The target is a DNA-binding protein.

Target sequence: MEIPEFSEIKQELSELKTMIAADKSSKDFDDLFPSLWYNDEECWKKKGGMAFSTYRSNRYYQCKGGIPDAKVGGRKVWSRDSVMEWVKLSDSELPEYHKKYKTGAKQR

Starting minibinder sequence: SEFSIARIFADGKIYYFVKDLETGERYLIVADKDTEDGTYKFRLPDNPDKEVTVRASDLNDENLQKVVRELLSN

A model of the two together, with the target as the first chain:
Amino acid sequence: MEIPEFSEIKQELSELKTMIAADKSSKDFDDLFPSLWYNDEECWKKKGGMAFSTYRSNRYYQCKGGIPDAKVGGRKVWSRDSVMEWVKLSDSELPEYHKKYKTGAKQR
Amino acid sequence: SEFSIARIFADGKIYYFVKDLETGERYLIVADKDTEDGTYKFRLPDNPDKEVTVRASDLNDENLQKVVRELLSN
């Protein structure tokens, strides 16, 4: 039996399903971040896994090494884009991430 | 490691952002903790019929890699 068109159609359908799943995952991720700005406590709640006091005292684990994108009423805030980039990082990716924002953030 | 996996807390749920380091494909996984039996149940949001269960005491970086591999397999 020779049905090369059927085999190609099944492959194309599989590729479309993969593309649709990836697109849906991206939209589902974006929906987790409804605010335009996040303060330090809100950032901490996204990561979890440590007490807030530990988080506040350890800039290595903070978004952009603790360097805010802006201040509102004297309080540090991070943009939605900065938070979304940061939460996607595994622990093994943090060293390279911090190089992008200069090592000075690790000192404070 | 086959995947980059980052845990995210949102909306009272646990999510894992997953990147396949070979293909660059990205996935979001939902994890539900069952406090009665001490397990986590992992699933892709768009495939509710496939679920991987792991005891909370067994969850570590290595086993999380295996969970992702199983969820993404046919």

Every structure and binding outcome here is a computational prediction, and none comes from an experiment.

## Trial 1: strand 1 and a loop

We begin with S4->K/D11->P in the binder, and predicted binding goes down sharply. Binder S4 had hydrogen-bonded to target E93, while D11 only grazed target L32. The variant has no reliable modelled placement, so we cannot read its contacts. Lysine may be too long for the serine's spot, or proline may strain the loop. The starting sequence remains our working design.

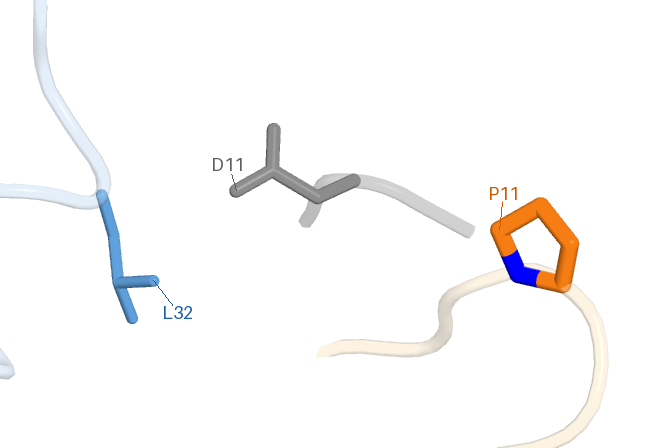
D11->P near target L32, with the variant laid onto the earlier pose, the old side chain gray, the new one orange and target residues blue. Only one of the repeated predictions is pictured each time, with dashes for its possible hydrogen bonds; a bond that most other predictions lack is treated as absent in the text.

## Trial 2: strands 1 and 3

Relative to the working design, A6->Y/F9->R/Y27->L/L28->R seems, in the model, to strongly disfavor complex formation. Binder R9 keeps the backbone hydrogen bond to target K46 but loses phenylalanine's packing on K46, K47 and G48. Binder R28 trades packing on target F29 for a salt bridge with D28, Y6 reaches F29 but leaves L89, and L27 makes no lasting contact.

The pose shifts, and binder S4 and K19 both let go of target E93. The new salt bridge apparently cannot make up for these losses, and we keep none of the edits.

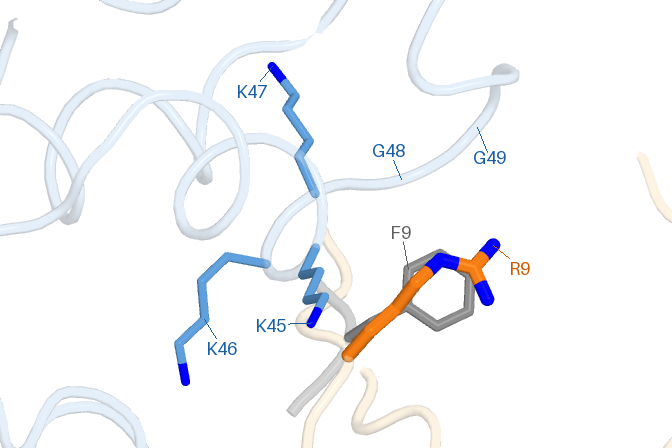
F9->R beside target residues K45 through G49.

## Trial 3: strand 2 and a loop

Next comes F17->Y/E36->K, which probably binds far better than the working design. Binder Y17 keeps the ring's packing on target F29 and K88 and now reaches S25. Binder R26, previously close to the like-charged target K88, forms a salt bridge with D23 and a backbone hydrogen bond with A22.

Tyrosine plausibly suits this partly polar patch. Binder position 36 has no persistent contact before or after, but its charge reversal could act at a distance, so we cannot divide the credit. Both edits enter the working design.

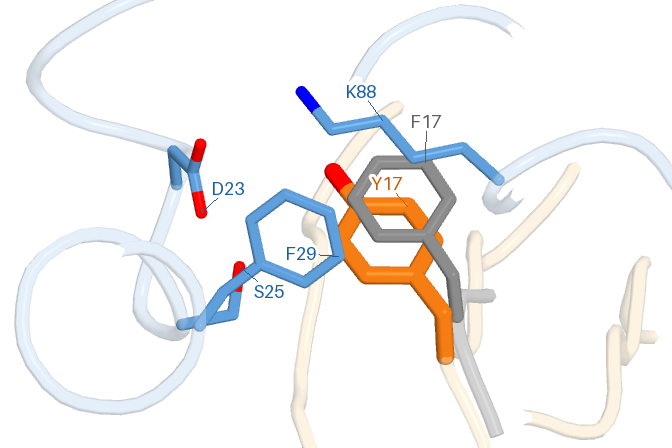
F17->Y with target D23, S25, F29 and K88.

## Trial 4: two strands and the helix

What K19->R/E25->L/V30->L/K66->R does to predicted binding is reduce it. Binder R19 preserves the salt bridge with target E93, and positions 30 and 66 stay off the interface. Binder L25 merely brushes target T18, where glutamate had rested on A22.

Binder L28 gains a backbone hydrogen bond to target S25, but binder S4 loses its bond to S90, Y17 leaves S25, and R26 loses its backbone bond to A22. This scattered loosening may explain the drop. The working design is unchanged.

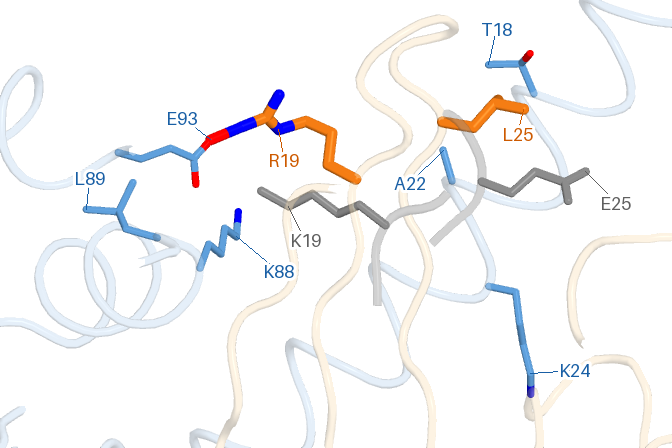
K19->R and E25->L with target residues including T18, A22 and E93.

## Trial 5: strands 1 and 2

With R7->Q/Y17->R, predicted binding falls steeply, and no dependable pose emerges. Binder R7 had only skimmed target K46 through G49, whereas Y17 lay against S25, F29 and K88. Replacing that ring with a positive charge beside a lysine is a likely problem, though the edit at position 7 may contribute. We discard both.

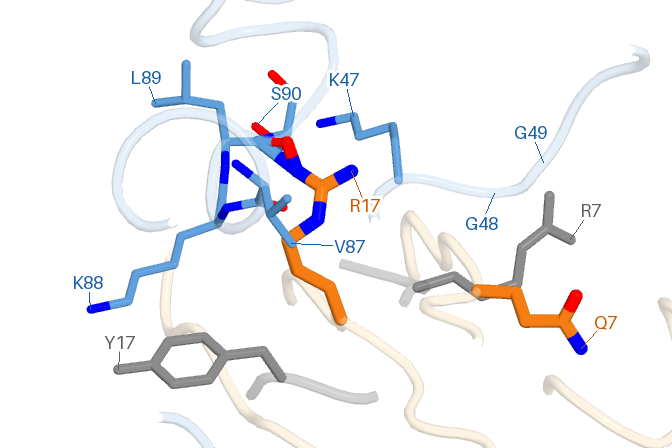
Y17->R and R7->Q with target K47 through G49 and V87 through S90.

## Trial 6: strands 1 and 3

The pair R7->S/E25->W is predicted to disfavor the complex relative to the working design. Binder W25 spreads over target T18, M19 and A22, where glutamate covered just A22, and S7, like the arginine before it, makes only glancing contact.

Despite some gains nearby, binder R26 loses its backbone bond to target A22 and its packing on D23, and Y17 leaves S25. The large ring may win surface at its neighbors' expense. Neither edit is kept.

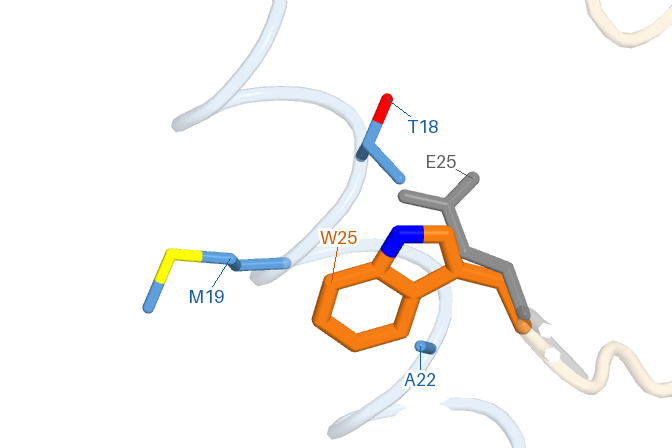
E25->W against target T18, M19 and A22, with the old binder laid onto the new pose.

## Trial 7: two strands and a loop

The variant S4->A/F9->P/L28->H/D46->V probably binds far worse than the working design, and the model cannot place it with confidence. Alanine lacks the hydroxyl that binder S4 offered target S90 and E93. Proline at binder position 9 has no amide hydrogen, which could break the backbone pairing with target K46. Histidine brings polarity where binder L28 sat on target S25, D28 and F29.

Any of these could mask a benefit from removing binder D46, which lay near the like-charged target D28. We keep the working design.

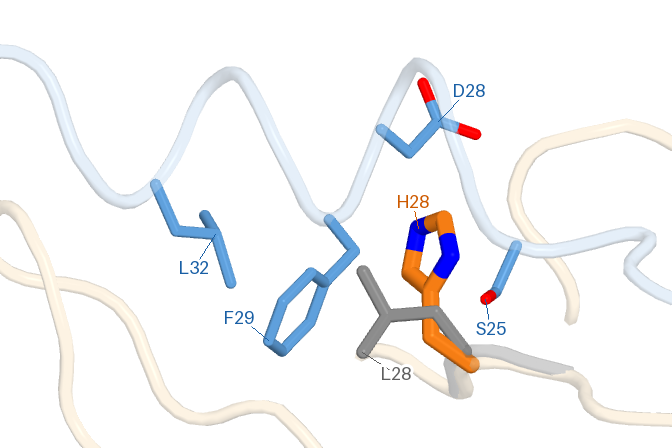
L28->H with target S25, D28, F29 and L32, the variant laid onto the earlier pose.

## Trial 8: strands 1 and 3 and a loop

Now take F9->M/E25->L/R26->P/D46->S, whose predicted effect is to improve binding. Binder M9 holds the backbone bond to target K46 with less packing, and L25 rests on A22 as glutamate did. Binder P26 gives up arginine's backbone bonds and its salt bridge with target D23. Binder S46 settles on target A21, ending the like-charge encounter with D28.

Alongside, binder Y27 leaves target K24 for T18 and A22, L28 gains a backbone bond to S25, and Y17 slips off S25. Relieved repulsion and a reseated strand 3 may outweigh the losses, but no edit is isolated, and E25->L also appeared in the unfavorable trial 4. All four join the working design.

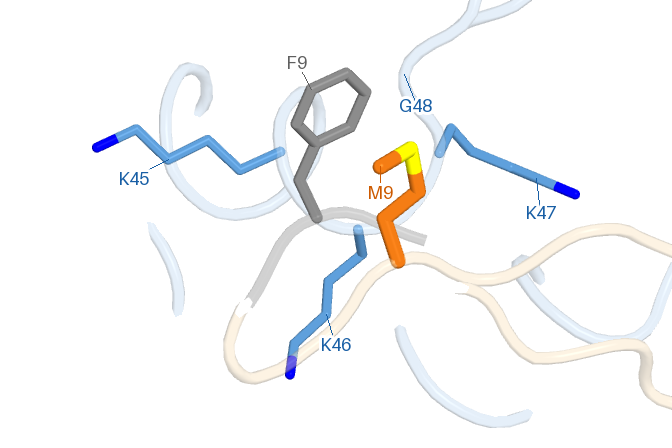
F9->M beside target K45 through G48.

## Trial 9: strand 2

With K13->R/K19->R, predicted binding stays about where it was. Binder position 13 remains out of contact, and R19 bridges to target E93 just as lysine did, suggesting that either positive side chain serves. Binder Y27 loses its packing on target T18 at no evident cost. We retain the lysines.

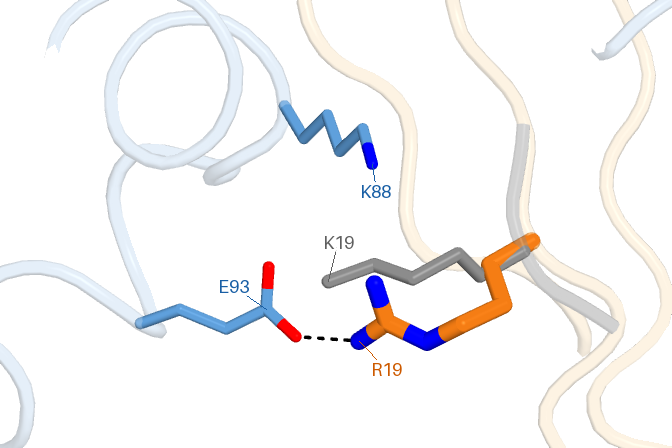
K19->R with target K88 and E93.

## Trial 10: along strand 1

In the model, R7->H/A10->S seems to leave complex formation essentially unaffected. Binder H7 keeps arginine's hydrogen bond to the backbone of target K47 and adds one through its own backbone. Binder S10 still sits on target L32, as alanine did, and now bonds to K46. New hydrogen bonds often just replace bonds to water, which may be why nothing is gained. The working design stands.

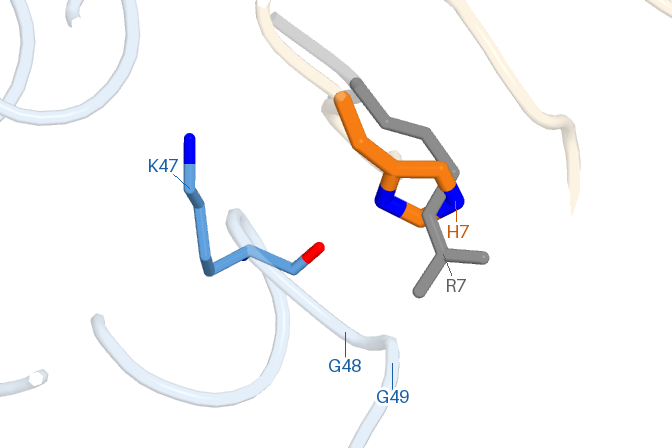
R7->H beside target K47, G48 and G49.

## Trial 11: adjacent strand 1 positions

Compared with the working design, I8->Q/M9->P probably binds far worse, and it yields no trustworthy pose. Binder I8 had nestled against target F29 and V87, a hydrophobic patch that should suit glutamine poorly. Binder M9 had paired its backbone with target K46, and as in trial 7, proline may disrupt that pairing. Both edits are dropped.

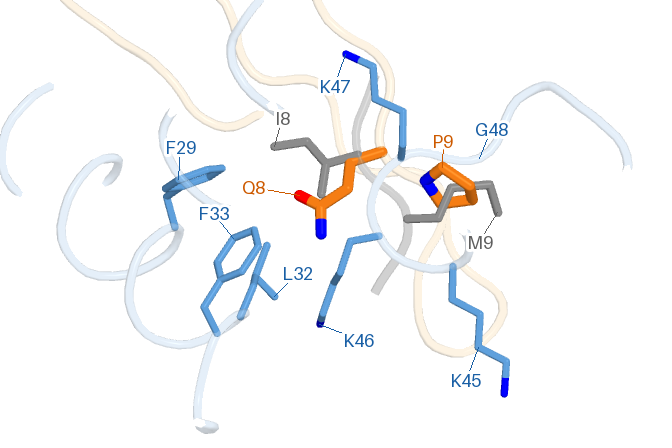
I8->Q and M9->P with target residues including F29, L32 and K46.

## Trial 12: strand 1 and a loop

The predicted effect of S4->T/R7->W/I8->Q/L44->H is to reduce binding greatly. Binder Q8 leaves target F29 and V87 for K46 and K47, while W7 lies on G49 without arginine's bond to K47. Binder T4 loses serine's bonds to target S90 and E93, and H44 stays marginal, as leucine was.

Binder M9 also loses its backbone bond to target K46, and A10 leaves L32. Strand 1 appears to have come unseated, though we cannot blame a single edit. Nothing carries forward.

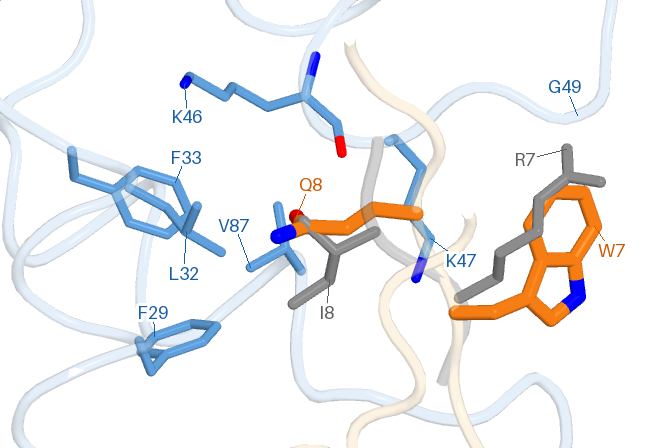
I8->Q and R7->W with target residues including F29, K46, K47, G49 and V87.

## Trial 13: the end of strand 1

When we make M9->Y/A10->H, predicted binding holds roughly level. Binder Y9 keeps the backbone bond to target K46 and extends methionine's packing to K47 and G48. Binder H10 stays on target L32, reaches P34, and hydrogen-bonds to K46 and the L32 backbone. There is evidently room for larger side chains, but the contacts do not explain why they bring no benefit. We stay with M9 and A10.

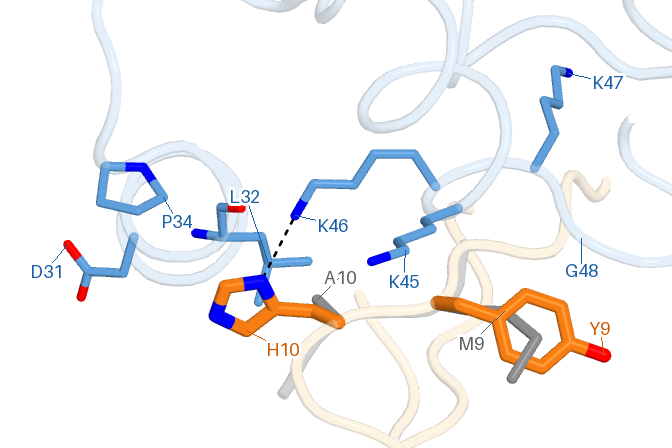
M9->Y and A10->H with target residues including L32, P34 and K46 through G48.

## Trial 14: strands 1 and 3

The combination M9->F/P26->S is expected to leave complex formation about as favorable as before. Restoring binder F9 recovers packing on target K47 and G48, with the backbone bond to K46 intact. Binder S26, like proline, only grazes target A22 and S25. This suggests that neither methionine nor proline specifically was essential in trial 8. The working design does not change.

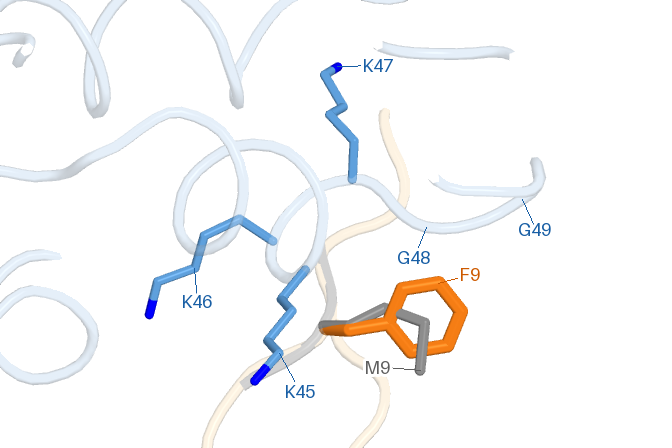
M9->F beside target K45 through G49.

## Trial 15: strand 3 and two loops

The variant P26->S/Y27->F/P45->A/S73->E probably binds about the same as the working design. Binder F27 covers target T18, A21 and A22 just as tyrosine did, so the hydroxyl looks dispensable. Binder S26 remains peripheral, A45 rests on target D28 where proline only brushed it, and position 73 stays out of contact. We adopt none of these.

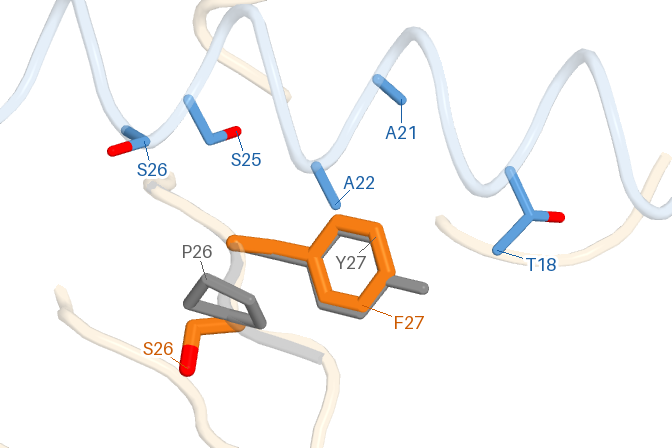
Y27->F and P26->S with target T18, A21, A22, S25 and S26.

## Trial 16: strand 1 and a loop

What R7->E/L44->K does to modelled binding is lower it. Binder E7 bonds to target K47 through its backbone, but arginine's side-chain bond is gone, and no salt bridge appears despite the nearby lysines. Binder K44 loses leucine's light touch on target A21 and S25.

Binder M9 gains packing on target K47, but Y27 comes off T18 and A22, and L28 no longer packs on S25. A looser strand 3 may account for the decline. We keep neither edit.

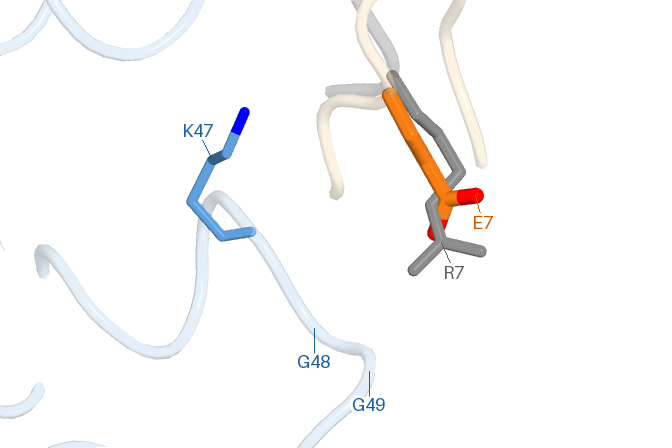
R7->E beside target K47, G48 and G49.

## What the target asks of a binder

The best design overall comes from trial 8 and carries F9->M/F17->Y/E25->L/R26->P/E36->K/D46->S. It is predicted to bind far better than the start, with a confidently modelled interface.

Final sequence: SEFSIARIMADGKIYYYVKDLETGLPYLIVADKDTKDGTYKFRLPSNPDKEVTVRASDLNDENLQKVVRELLSN

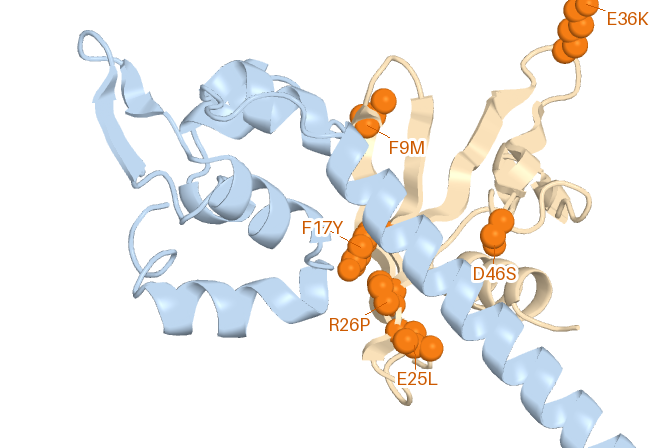
The whole final complex, with the target pale blue, the binder pale orange and side chains that differ from the start as orange spheres.

The predictions favor a nonpolar center against target F29, L32 and V87. That means hydrophobic side chains at binder positions 8 and 28 and an aromatic ring at 17, tyrosine in the best design, supported by binder A6 on target K88 and L89 and Y15 on L32. Binder position 27 can be tyrosine or phenylalanine against target T18, A21 and A22, and small, neutral S46 appears to suit the spot where aspartate faced target D28.

Around that center, they favor binder S4 bonding to target S90 and E93, lysine or arginine at 19 for E93, and arginine or histidine at 7 for the K47 backbone. Binder position 9 should keep its backbone paired with target K46, and methionine, phenylalanine and tyrosine all fit. Position 10 accepts alanine, serine or histidine.

The changes to avoid, all seen only in combination with others, are proline or arginine at binder position 9, polar or charged replacements at 8, 17 and 28, and replacing S4. Extra contacts at the rim seem to offer little in these predictions, especially when they disturb the seating of the strands.